# Fitting a minibinder to a DinB-like protein

The surface this binder covers is mostly helical, with exposed leucine, valine and alanine side chains set among charged and polar ones. It belongs to a DinB-like domain-containing protein from Priestia. All structures and binding outcomes here come from computational assessment of predicted interfaces, not from measurement.

Target sequence: MNSYCEMVFNQINVNIHSLTAIINDVTEEELAYRPLPHKRSIQELLQHLCLICSADYYISLGYSADKMNDFYLQHPAYTKLELKAALVEGFNQLKAAYSSFDEQKLFSLQTSYWGCTYTRFEWLLEIQSHLYHHRAELYTLLTCYRRNGLDVVLFE

Starting 94-residue minibinder: NSDEAEERNPNTPKGRLKLARELVRIIAIEATLAELSALIAPFEKLLAISRENYTPGNEVQTRPILMLEVTIRELKKYRAEQAIKYAASGGAGQ

The predicted pose of the binder on its target:
Amino acid sequence: MNSYCEMVFNQINVNIHSLTAIINDVTEEELAYRPLPHKRSIQELLQHLCLICSADYYISLGYSADKMNDFYLQHPAYTKLELKAALVEGFNQLKAAYSSFDEQKLFSLQTSYWGCTYTRFEWLLEIQSHLYHHRAELYTLLTCYRRNGLDVVLFE
Amino acid sequence: NSDEAEERNPNTPKGRLKLARELVRIIAIEATLAELSALIAPFEKLLAISRENYTPGNEVQTRPILMLEVTIRELKKYRAEQAIKYAASGGAGQ
């Protein structure tokens, strides 16, 4: 794997470890918690988070909105075991995809179905940023619900 | 630590196997046979979709498919091992 990609994957792995710890700690009652009728529940947010590595990778390959909708419908993760498995497998598949890219391929442009154009390396950075964004949202919702902090290491 | 990164290199069959076994350790340590079966089914659906969308000769698509195949195989192997333990214990397991 390219050394710059390895460094980004080390940071994505921090998200995988902390999200796994959060999933282990969340209760069944908390999974059902919905802060507002039009907002994701904790379970729906975790479903989204656990699929980011896979979904954003497929988007970067040029998958259409219809294909991405089919992907989400066919990949429901409801239980804590299913959420963890989706998270870890999505990370492993993303590593498998990036392990073969040379510099020329990493700097090639890929366009999402809504018209966002990044290099393959930028798409990897987007995945890292997307994970941190929703991890922060998840942490905030859980701490607000509990009225207390979480005993989770967020940075390693 | 570069040695540990190389052992988990998904470019190699050995690296993919190690990553799949780590997934099994994370998720399956307390899983019942029913939970393991429920876990495997979505991955099999994802594999089918990935193969349907596969363009022959596209190495970018091939490597994630190889990773998923190893993960499904290791989950099924673990499930089979647990089923043998359950039968040997006279059904006292999960």

Each mutant is built from, and compared with, the best design so far, called the incumbent. Residues belong to the binder unless marked as the target's.

## 1. What do V60D and M67Y do?

Prediction: They strongly destabilize the modelled complex. In helix 4, V60 rests against target F101 and its backbone hydrogen-bonds to target Y57, while M67 meets target N92 and Q93. A charge beside an aromatic ring may be costly, but the mutant has no reliable placement to inspect. The start remains the incumbent.

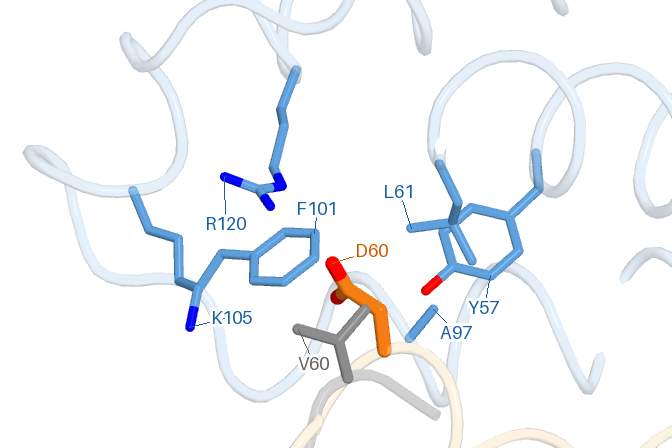
V60D on the earlier pose near target Y57 and F101, with the old side chain gray, the new one orange and target residues blue. Dashes in these pictures mark polar contacts in a single prediction; the discussion ignores those that don't recur across predictions.

## 2. How do I27M and P64Q fare?

Prediction: Severe destabilization is expected. I27 in helix 2 touches target K84 and A85, and P64 in helix 4 touches target Q93 and A97. Longer, more flexible replacements may fit poorly against these small alanines, though the mutant's position is uncertain.

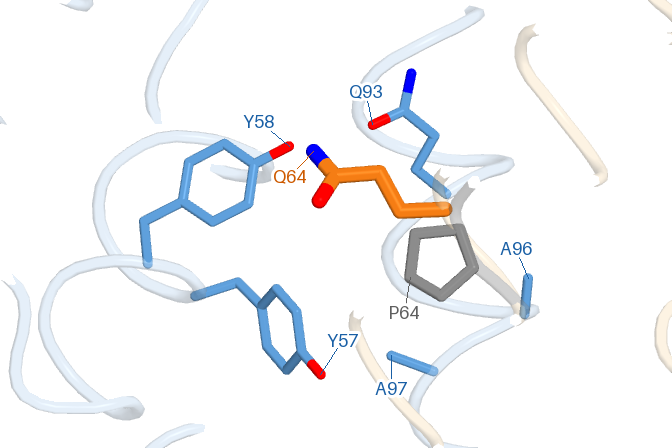
P64Q on the earlier pose, near target Q93 and A97.

## 3. What about L19N and A31L?

Prediction: This pair is predicted to destabilize the complex greatly, leaving no dependable pose. L19 in helix 2 lies against target N92, and loop residue A31 grazes target L81. Lost nonpolar surface at 19 or crowding at 31 could be responsible.

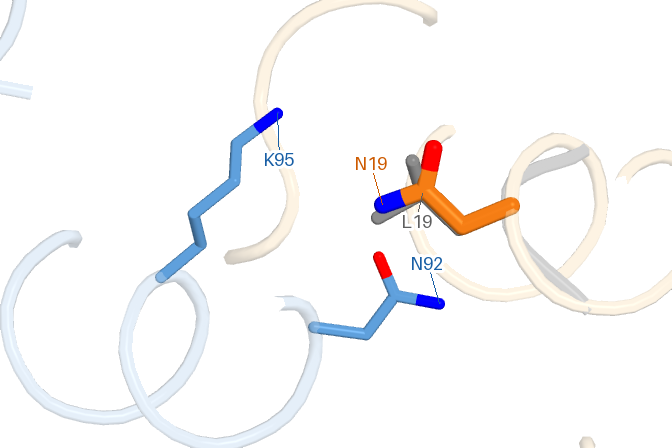
L19N on the earlier pose, near target N92 and K95.

## 4. What follows from N11S and M67Y?

Prediction: Computed stability falls sharply. Loop residue N11 hydrogen-bonds to target S99, which a shorter serine may not reach. Tyrosine at 67 again brings a rigid ring toward target N92 and Q93. The model is too uncertain to show either effect.

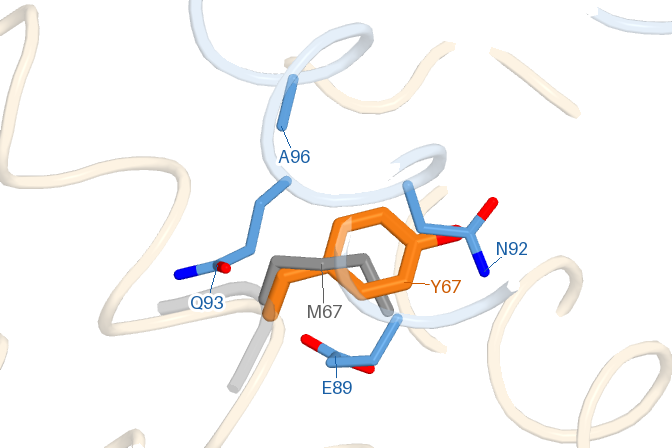
M67Y with target E89, N92 and Q93.

## 5. How do I26V and K45N compare?

Prediction: The modelled complex is far less stable. I26 in helix 2 makes a hydrophobic contact with target V88, whereas K45 in helix 3 only brushes target Q74. Valine may loosen that packing and asparagine tends to weaken helices, but no trustworthy pose confirms this.

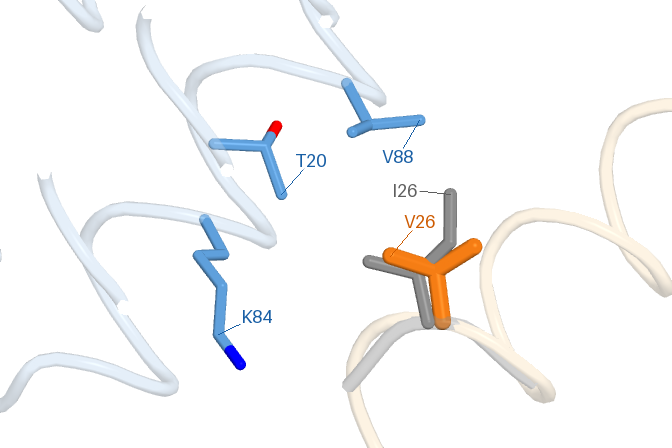
I26V on the earlier pose, near target T20, K84 and V88.

## 6. What happens with L46Y and R63L?

Prediction: These mutations are expected to destabilize the complex. L46 in helix 3 sits against target F71 and H75, and R63 in helix 4 against target A96 and S100. One position gains bulk and the other loses reach and charge; with the docking unresolved, either could matter.

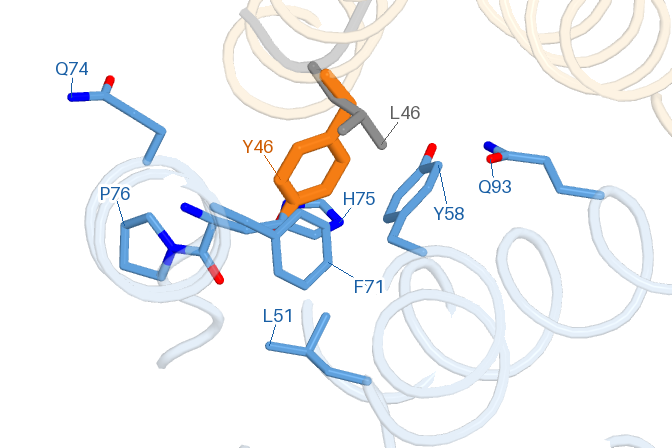
L46Y on the earlier pose, near target F71 and H75.

## 7. Where do I26K and R63K lead?

Prediction: They bring a large loss of computed stability, with no convincing pose. Lysine at 26 puts a charge beside hydrophobic target V88, a plausible mismatch. At 63 it keeps the charge but gives up arginine's broad, flat tip.

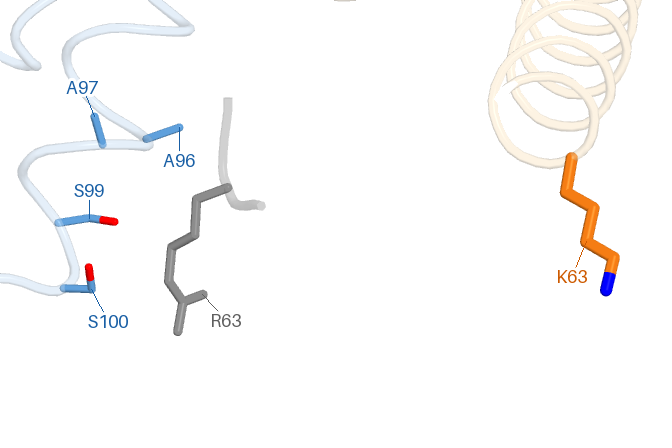
R63K on the earlier pose, near target A96 and S100.

## 8. What is the effect of E35A and A38L?

Prediction: Heavy destabilization is expected. Both sit in helix 3, where E35 skims target L81 and A38 skims target E82. Such marginal contacts do not explain the result, and the mutant cannot be placed reliably.

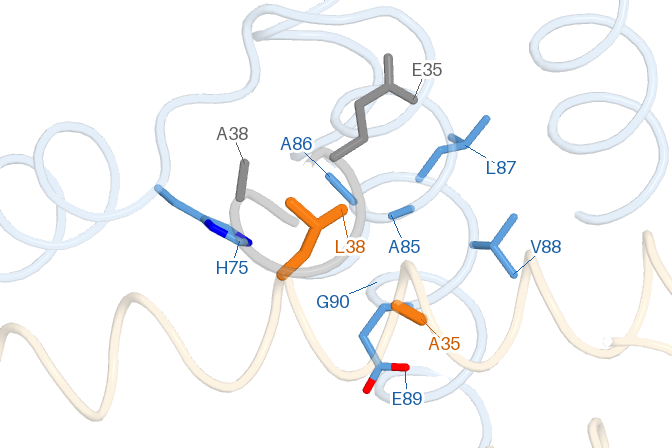
E35A and A38L on the earlier pose, near target A85, V88 and E89.

## 9. What do I27V and I49Y do?

Prediction: They are predicted to stabilize the complex greatly. The smaller V27 keeps target K84 and A85 as partners. In helix 3, I49 touches target Q74, but Y49 reaches target Y58, Y63, D70 and F71 and hydrogen-bonds to the backbone of target K67. Nearby, S50 gains a hydrogen bond to target Y58, and N53 settles against target Y63 and K67.

Engaging this aromatic patch probably helps, although the two mutations are not separated. This mutant becomes the incumbent.

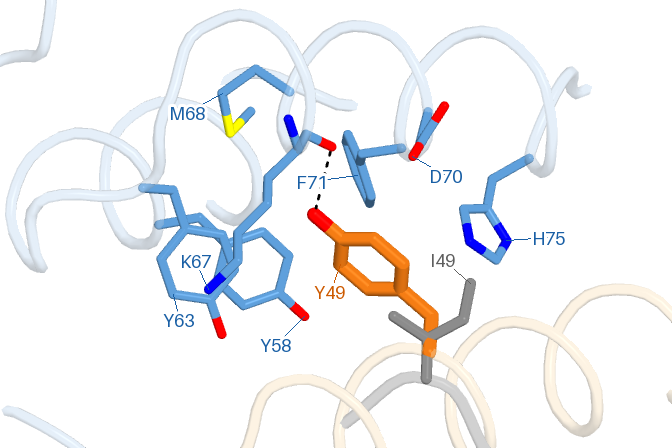
I49Y with target Y58, Y63, K67, D70 and F71.

## 10. How do I26Y and V27Y fare?

Prediction: Modelled stability drops steeply. The binder docks differently, with these positions leaving target K84, A85 and V88. Y26 now meets target H133, and Y27 lies among target residues including P35, L36 and E137. Two adjacent rings may be too bulky for the original site.

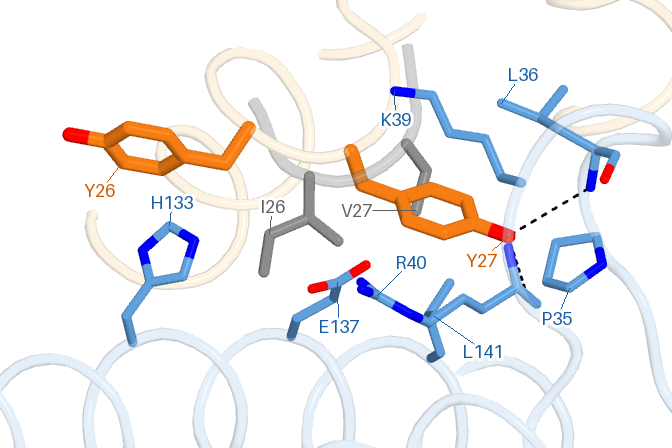
V27Y and I26Y near target P35, L36 and H133, with the old binder overlaid on the mutant's pose.

## 11. What about L39F and M67T?

Prediction: The pair strongly destabilizes the computed complex, and no clear pose emerges. L39 in helix 3 fits against target E82 and A85, where phenylalanine may be too large. The short threonine at 67 may also miss target N92 and Q93.

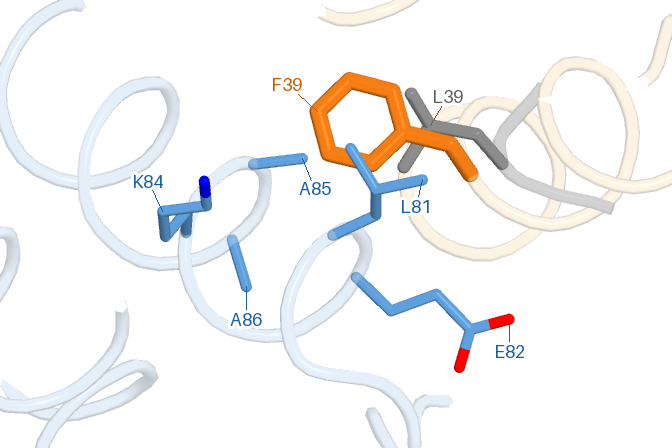
L39F on the earlier pose, near target L81, E82 and A85.

## 12. What follows from L19R and V27I?

Prediction: A much less stable complex is expected. The binder relocates: R19 leaves target N92 and just grazes target E126, while I27 meets target Y132 and F155. Because isoleucine at 27 fits the original site in the starting design, the new charge at 19 is the likelier cause.

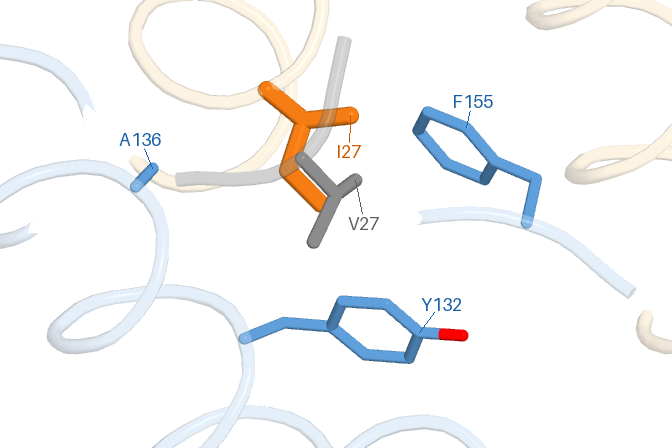
V27I near target Y132 and F155, with the old binder overlaid on the mutant's pose.

## 13. How do V27I and M67Y compare?

Prediction: They are predicted to destabilize the complex severely. As with the earlier M67Y mutants, no reliable pose appears. That pattern suggests tyrosine suits the surface at target N92 and Q93 poorly, though it always comes with another mutation.

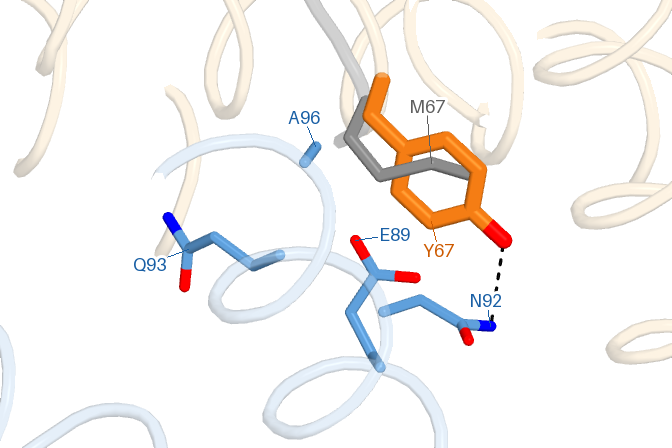
M67Y with target E89, N92, Q93 and A96.

## 14. What happens with V27M and L46N?

Prediction: Computed stability suffers badly. The binder shifts, taking M27 to target P35 and K39, while position 46 trades target F71 and H75 for hydrogen bonds to the backbone of target C144 and Y145. I26 also loses target V88. As in mutants 2 and 10, a longer side chain at 27 may be hard to accommodate.

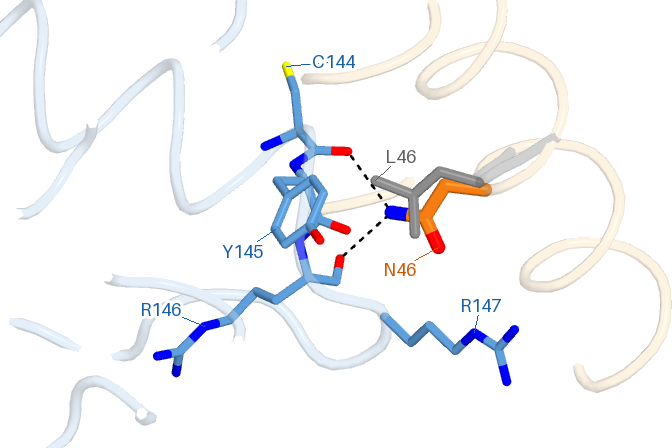
L46N near target C144 and Y145, with the old binder overlaid on the mutant's pose.

## 15. Where do P42Q and L46R lead?

Prediction: Together they stabilize the modelled complex. In helix 3, P42 hardly reaches target H75, whereas Q42 hydrogen-bonds to target E82. R46 gives up target F71, stays against target H75 and hydrogen-bonds to the backbone of target P76. Long polar side chains seem well matched to these exposed oxygens.

Elsewhere, Q61 gains a hydrogen bond to target Y63 and N53 loses one to target K67. Both mutations join the incumbent.

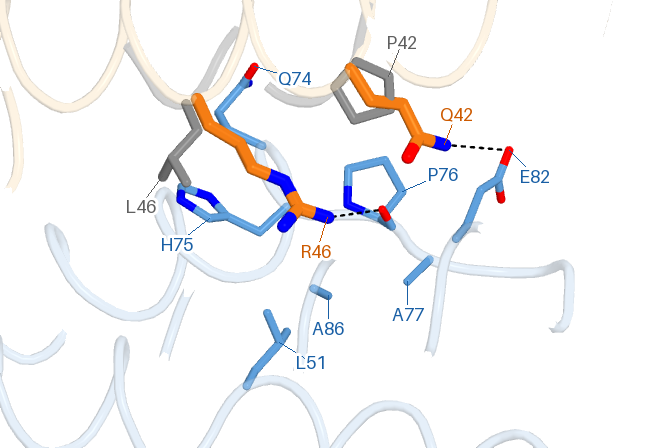
L46R and P42Q with target H75, P76 and E82.

## 16. What is the effect of I29P and M67R?

Prediction: The mutations are expected to stabilize the complex. R67 preserves methionine's contacts with target N92 and Q93 and adds a salt bridge to target E89, a likely source of the gain. Position 29 has no lasting target contact before or after, though proline may stiffen its loop. Meanwhile, I26 picks up target T20, and N11 moves its packing from target S99 and S100 to target A96. This is the new incumbent.

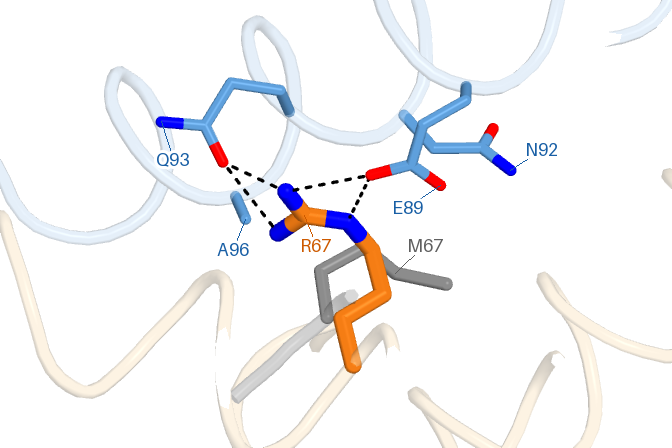
M67R with target E89, N92 and Q93.

## 17. What do F43Y and R67T do?

Prediction: Computed stability is essentially unchanged. T67 loses arginine's contacts, including the salt bridge. However, where F43 in helix 3 merely brushes target A85, Y43 hydrogen-bonds to target E89, and R46 forms its own salt bridge to that glutamate. These gains may offset the loss. The incumbent stays.

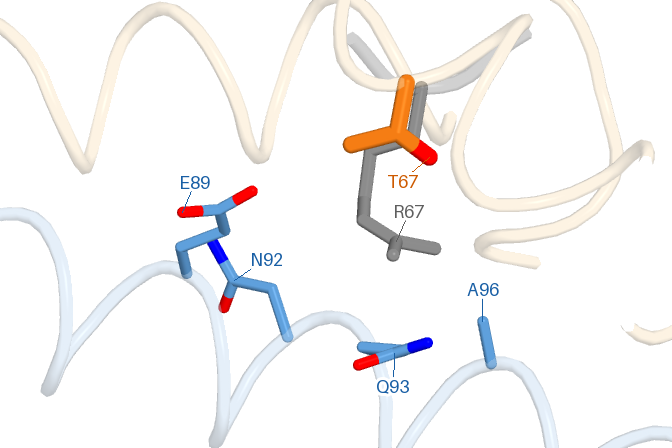
R67T with target E89, N92 and Q93.

## What this target wants

The best design is mutant 16, which carries I27V, I29P, P42Q, L46R, I49Y and M67R. Its interface is confidently modelled, and its complex is predicted to be far more stable than the starting one.

Final sequence: NSDEAEERNPNTPKGRLKLARELVRIVAPEATLAELSALIAQFEKRLAYSRENYTPGNEVQTRPILRLEVTIRELKKYRAEQAIKYAASGGAGQ

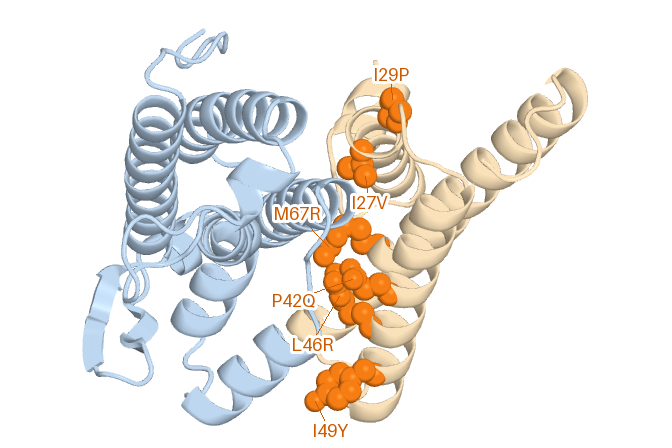
The final complex, with the target pale blue, the binder pale orange and side chains that differ from the start as orange spheres.

The predictions favor an aliphatic center, with L19, L23, I26, V27 and L39 covering the target helix from L81 to N92. Around it they favor long polar side chains: Q42 for target E82, R46 for the target backbone around H75, R63 for target S100 and R67 for target E89, although other partners may serve that glutamate equally well. P10 and N11 hold one edge at target A96, and V60 covers target L61. Tyrosine at 49 accompanies the largest predicted gain, but in the final model it rests only on target Q74, so its aromatic contacts are uncertain.

The predictions disfavor mutants with bulky residues at 26, 27 or 39, polar or charged ones at 19, 26 or 60, or tyrosine at 67. Since every mutant carries two changes, each of these preferences remains an inference.